# A minibinder against a Haloarculaceae DUF7344 domain

## The starting interface

The starting design is a helical minibinder of 64 residues, set against a DUF7344 domain-containing protein from Haloarculaceae.

Target sequence: MERDDEGLTEDRIFTLLSMGRRRELLRAVDRLGGEATVGDVTNEIVTGEHGTDAGARARKTVYVSLHQTHLPRLVESGALVHDVHEKTVHLTERGDVLLAYLRFDPTAERAGLLSRVLRPGGRNRAK

Starting binder: DDEDEIIDLLIVKLIDFMNGIISKEELKEYIKNNKGYAEELLEYFEEDPDLDKEIYEILKAFMQ

Structures and outcomes alike are computed, with each change judged from a model of the complex and nothing measured.

The binder lies along a largely helical face of the target, running from R57 to R73. On the binder's helix 1, I7, I11 and I15 rest on the target's T69, V64/S65 and R57/K60/T61, respectively. On the same helix, D4 pairs with the target's R22 and R73, D8 hydrogen-bonds to S65 and H70, and D16 pairs with R57. Helix 3 presents L41 and Y44 to the target's Q68, and F45 to V64. The following loop and helix 4 add L51, D52 and I55.

Changes always refer to binder residues. Each mutant is made from, and compared with, the best design so far, called the parent.

## Helix 4 and helix 1

Mutant E54D is predicted to lower affinity. E54, on helix 4, has no lasting contact with the target, yet the mutant cannot be placed with confidence. The contacts do not explain this, though aspartate is generally less comfortable in a helix than glutamate.

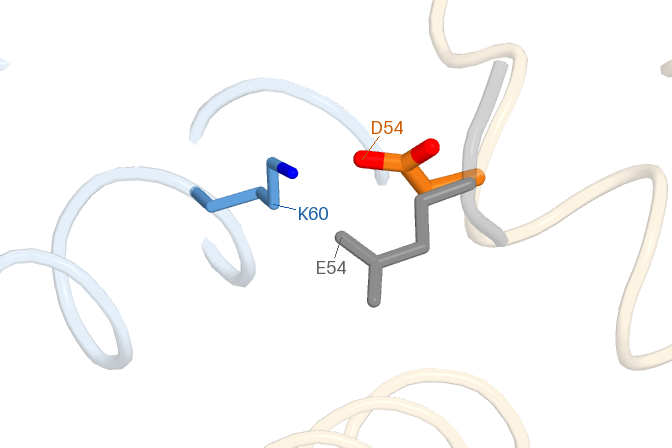
E54D near the target's K60, with the old side chain in gray, the new one in orange and target residues in blue. Dashes in these pictures mark polar contacts in a single prediction; the description keeps to bonds found in a majority of the models.

The predicted affinity of E5L is lower than the parent's. E5, early in helix 1, lies against the target's M19. Leucine might seem a natural partner for methionine, but the binder's placement becomes uncertain. This edge position may be better served by a polar side chain.

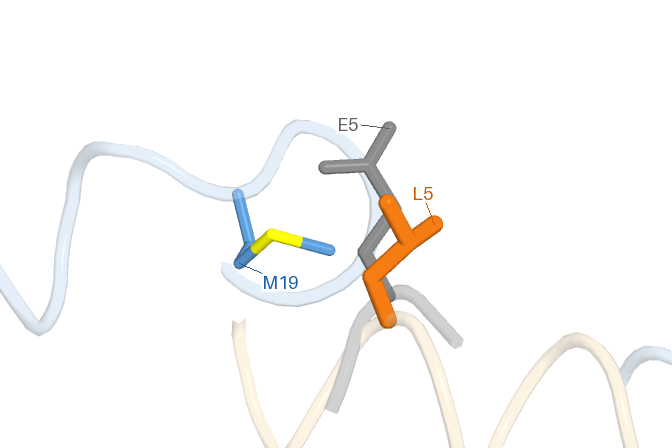
E5L beside the target's M19.

I15L is expected to leave the binder less able to bind. I15 nestles against the target's R57, K60 and T61, whereas the leucine mutant has no reliable docking. The two side chains are the same size, so shape may be the issue: isoleucine branches at the beta carbon, next to the backbone, and leucine one carbon farther out.

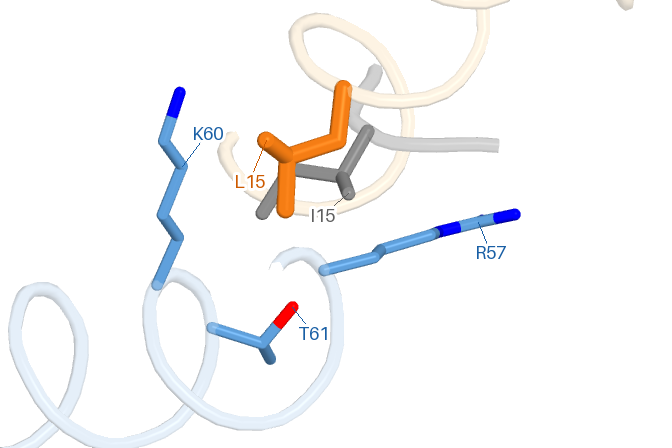
I15L with the target's R57, K60 and T61.

The modelled effect of M18E together with I55L is favorable, and this mutant becomes the parent. M18 on helix 1 only leans on the target's K60, while E18 forms a salt bridge with it. On helix 4, L55 keeps the isoleucine's contact with K60 and also reaches V64, which the binder's L51 stops touching. Lysine offers both a charged tip and a nonpolar stem, so the pair makes chemical sense, but neither change can be credited alone.

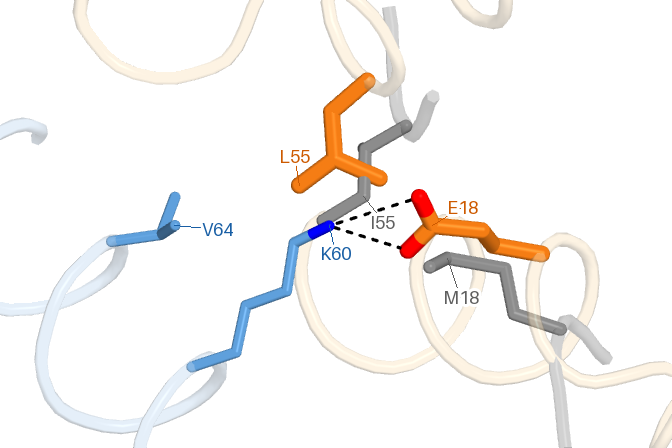
M18E and I55L with the target's K60 and V64.

## Around the target's K60, V64 and Q68

Mutant Y44W comes out as affinity-lowering in the prediction. Y44 on helix 3 rests against the target's Q68, and with tryptophan there the complex has no dependable arrangement. The larger ring system may be hard to accommodate on this polar patch.

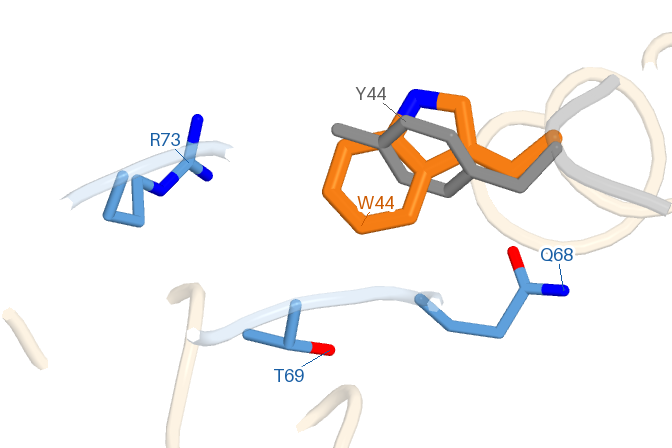
Y44W with the target's Q68, T69 and R73.

With I11F and D16W, computed affinity is far below the parent's. In the parent, I11 sits on the target's V64, S65 and Q68, and D16 pairs with R57. The mutant finds no convincing fit. Phenylalanine could crowd the middle of the interface, and tryptophan cannot form the salt bridge, but their shares of the loss are unknown.

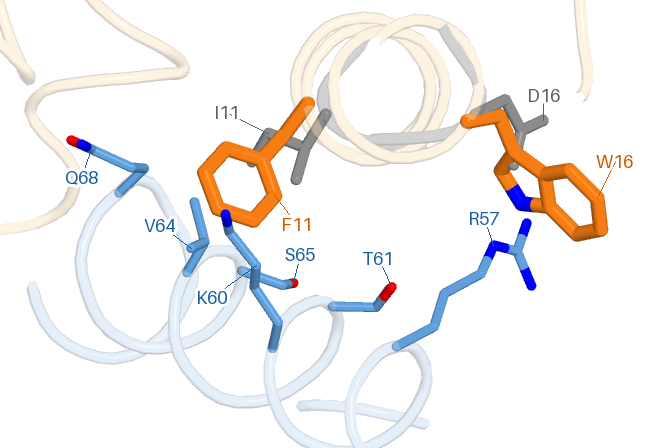
I11F and D16W, laid onto the parent's pose, with the target's R57, K60, T61, V64, S65 and Q68.

I7Y with D52Q is predicted to leave the binder much less able to bind. I7 on helix 1 touches the target's T69, and D52 in the loop forms a salt bridge with K60. How the mutant would sit is unclear. Extra bulk at the first site, lost charge at the second, or both could be responsible.

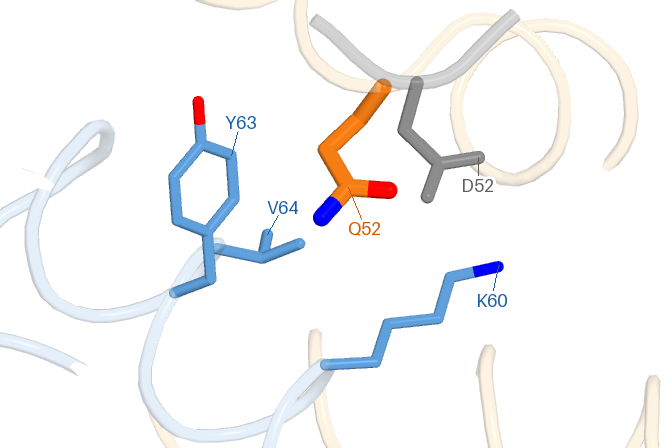
D52Q, laid onto the parent's pose, with the target's K60, Y63 and V64.

The predicted effect of I15V on binding is favorable, and the change is carried forward. V15 still meets the target's R57 and K60 but gives up T61, which the binder's I11 now touches. The binder also gains a D4 contact with T69 and an E54 salt bridge with K60, while losing a D8 hydrogen bond to T69 and an F45 contact with Q68. Valine keeps the beta branch that leucine lacks, and its smaller size may let helix 1 settle more comfortably.

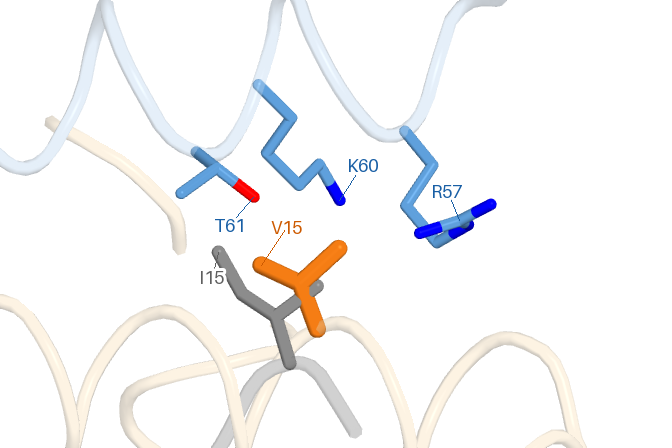
I15V with the target's R57, K60 and T61.

Mutant Y44L is modelled as strongly affinity-lowering. The tyrosine's contact with the target's Q68 gives way to a complex with no well-defined arrangement. Since leucine is smaller than tyrosine, excess size cannot explain both this and the tryptophan result. Both replacements do remove the hydroxyl, which may matter among polar neighbors.

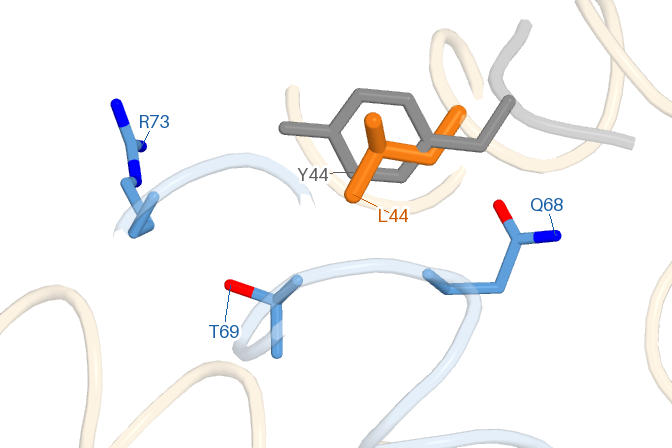
Y44L with the target's Q68, T69 and R73.

The affinity expected for F45M with L55D is far lower than the parent's. F45 and L55 both cover the target's V64, and L55 also lies along K60. The mutant cannot be docked reliably. Trading a rigid ring for a flexible chain while putting a charge beside valine plausibly spoils this nonpolar patch, although the two changes are not separated.

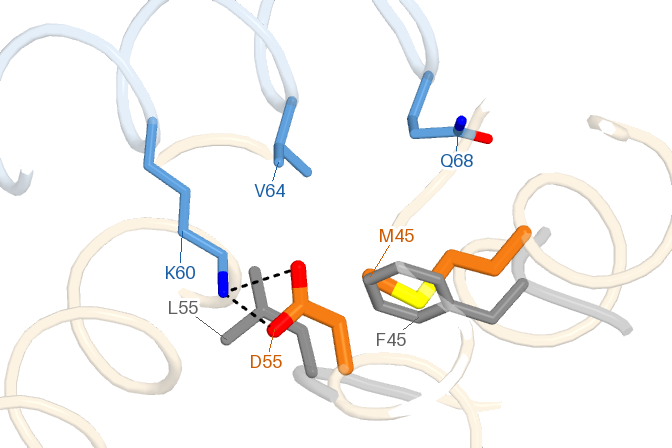
F45M and L55D with the target's K60, V64 and Q68.

## The loop and helix 3

L51Y is expected to leave the binder better able to bind, and it joins the parent. L51, in the loop, lies against the target's Y63, H67 and Q68, whereas Y51 only grazes Q68. Elsewhere, the binder's Y44 gains a hydrogen bond to R73, F45 regains Q68, and D4 reaches M19. I7 loses its contact with T69, and I11 and L41 lose theirs with Q68. The tyrosine's own contacts do not account for the gain, which may come from this wider rearrangement.

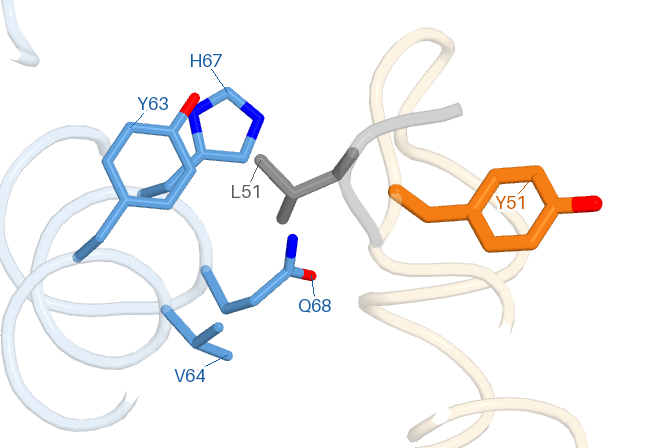
L51Y with the target's Y63, V64, H67 and Q68.

The computed effect of Y44S is strongly favorable, making this mutant the new parent. Y44 hydrogen-bonds to the target's R73, while S44 hydrogen-bonds to both the side chain and the backbone of Q68. The binder's E40 takes up R73 in a salt bridge and L41 returns to Q68, though D48 loses a contact with H67.

Serine keeps a hydroxyl, unlike tryptophan and leucine (both tried on earlier parents), and holds it close to the backbone. That probably lets helix 3 approach the target and make short-range polar contacts.

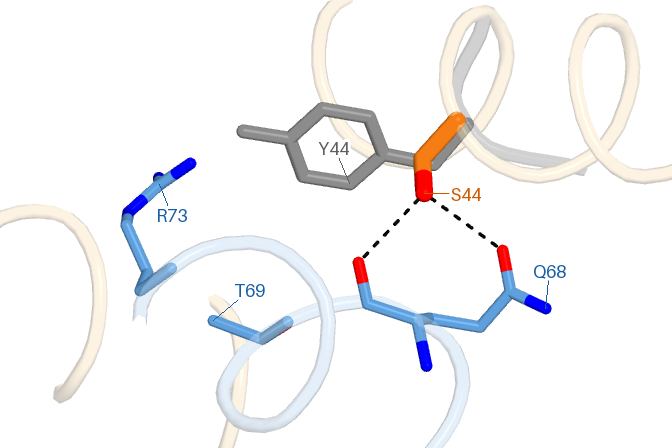
Y44S with the target's Q68, T69 and R73.

## The charged edges and central patch

The double mutant D16S with E18D is predicted to lower affinity sharply. D16 pairs with the target's R57, while S16 makes no lasting contact. D18 preserves the salt bridge that E18 makes with K60. The missing R57 pairing is the visible difference, but the shorter acid at position 18 may also contribute.

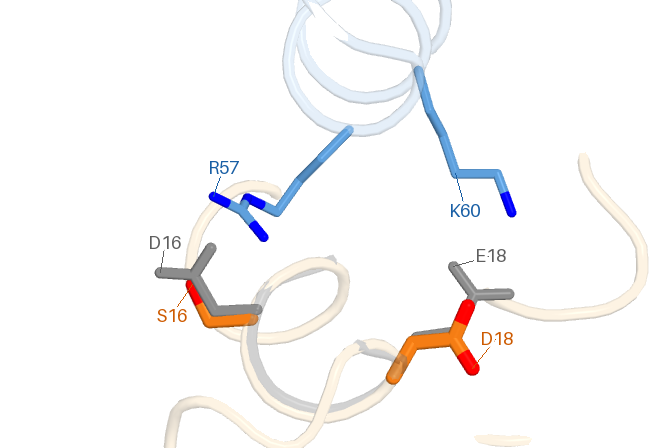
D16S and E18D with the target's R57 and K60.

Against the parent, I11L has lower predicted affinity. I11 touches the target's V64 and S65, and L11 keeps only V64. The binder's D48 gains a contact with H67, but helix 3 loses the E40–R73 salt bridge, the L41 contact with Q68 and the S44 bond to the Q68 backbone. Moving the branch at this central position seems to disturb the fit of a neighboring helix.

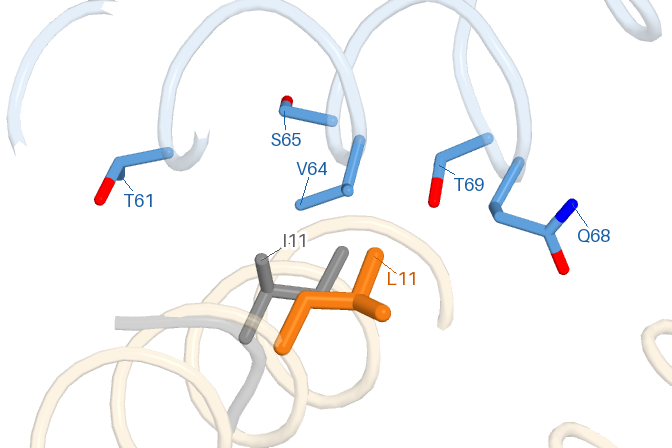
I11L with the target's T61, V64, S65, Q68 and T69.

D4E with D52N is expected to leave the binder far less able to bind. E4 retains the aspartate's salt bridges to the target's R22 and R73 and its contacts with M19 and T69. N52 stays on V64 but no longer pairs with K60, and the binder's E40 loses R73. The contacts point toward the lost charge at position 52, though that change is not tested alone.

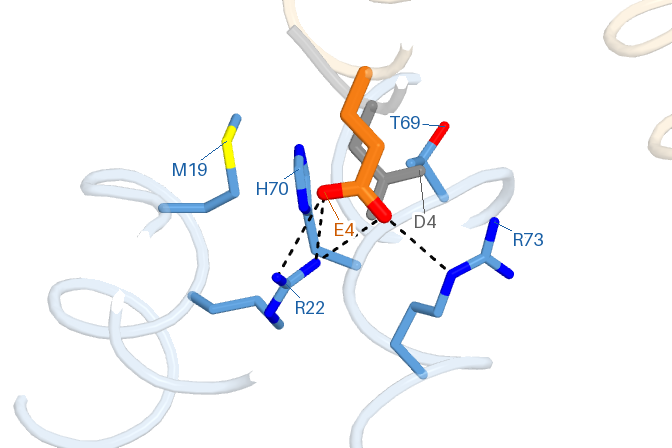
D4E with the target's M19, R22, T69, H70 and R73.

The modelled effect of V15N is detrimental. V15 rests on the target's R57, whereas N15 hydrogen-bonds to that residue's backbone. The binder gains contacts from S44 to Q68 and D50 to H67, plus an E54–K60 salt bridge, but loses the E40–R73 pair. Added contacts need not mean a better design, and a polar amide may be a poor substitute for compact nonpolar packing here.

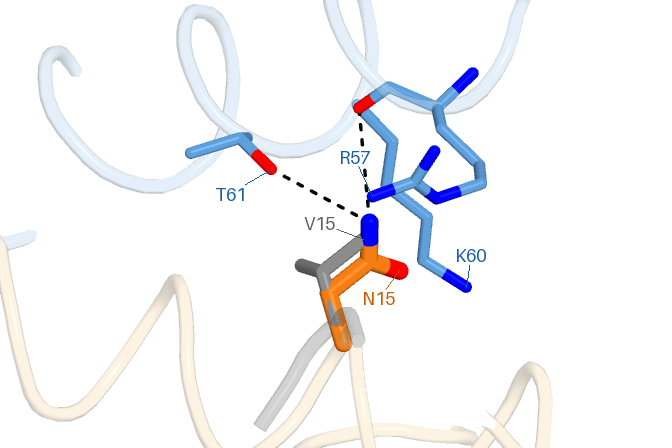
V15N with the target's R57, K60 and T61.

Mutant F45N is strongly affinity-lowering in the prediction. F45 lies across the target's V64 and Q68 and hydrogen-bonds to Q68 through its backbone, while N45 merely brushes Q68. The binder's D48 picks up H67, but the E40–R73 bridge and the S44 bond to the Q68 backbone disappear. The ring probably both covers V64 and steadies helix 3 for its polar contacts.

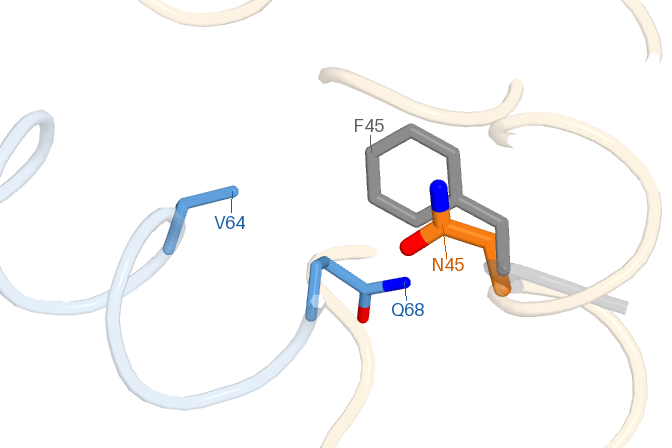
F45N with the target's V64 and Q68.

The predicted affinity of I11V is about the same as that of the parent, which stays in place. V11 keeps the target's V64 and exchanges S65 for T61. Taken with the leucine result, this suggests that beta branching matters more here than the extra carbon of isoleucine.

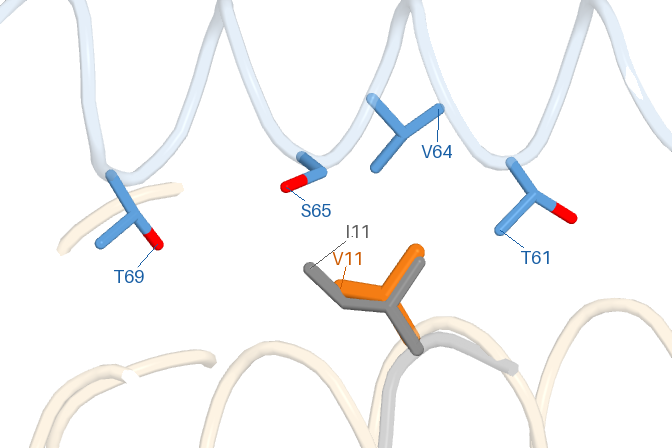
I11V with the target's T61, V64, S65 and T69.

I11A with D52Y is expected to leave the binder much less able to bind. In the parent, I11 covers the target's V64 and S65, and D52 touches V64 while pairing with K60. No trustworthy placement emerges for the mutant. Alanine may leave a gap and tyrosine removes a charge, but the loss cannot be divided between them.

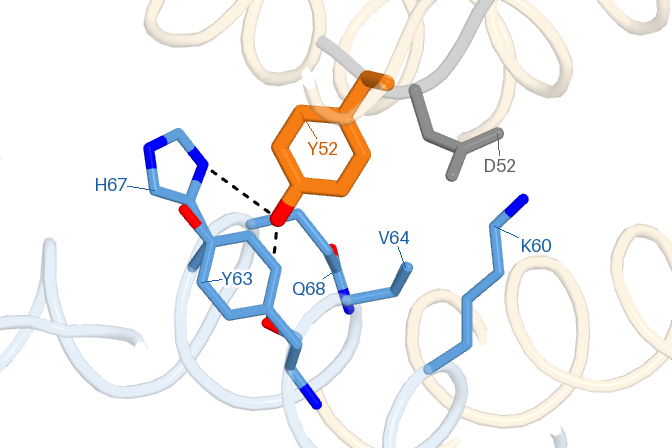
D52Y with the target's K60, Y63, V64, H67 and Q68.

## What the target wants

The best design carries I15V, M18E, Y44S, L51Y and I55L. It is predicted to bind far better than the start, with a confidently modelled interface.

Final binder: DDEDEIIDLLIVKLVDFENGIISKEELKEYIKNNKGYAEELLESFEEDPDYDKELYEILKAFMQ

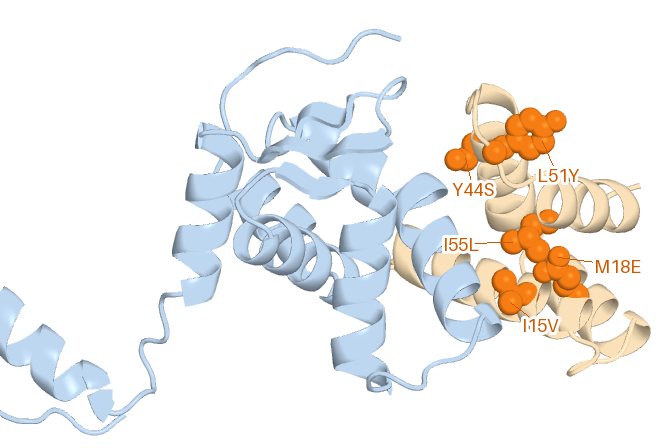
The final complex, with the target in pale blue, the binder in pale orange and side chains that differ from the start as orange spheres.

The predictions favor a nonpolar center on the target's V64, covered by the binder's F45, L55 and a beta-branched residue at position 11, either isoleucine or valine. Beside the target's R57, binder position 15 does best with valine. Position 44 favors serine, whose small, hydroxyl-bearing side chain suits hydrogen bonding to the target's Q68. Tyrosine is preferred to leucine at position 51, despite making little direct contact.

Around that center, the favored design meets the target's positive charges with acids: D1 and D4 for R22, D4 and E40 for R73, D16 for R57, E18 and D52 for K60, and D50 for K87. The binder's D8 adds hydrogen bonds to S65 and H70, and D48 to H67 and Q68. Not all of these are tested, and the evidence for D16 and D52 comes from double mutants.

The predictions argue against leucine at binder positions 5, 11, 15 and 44, tryptophan at 44, asparagine at 15 and 45, and aspartate at 54. Every mutant that removes the charge at 16 or 52 also fares much worse, so those acids are best kept.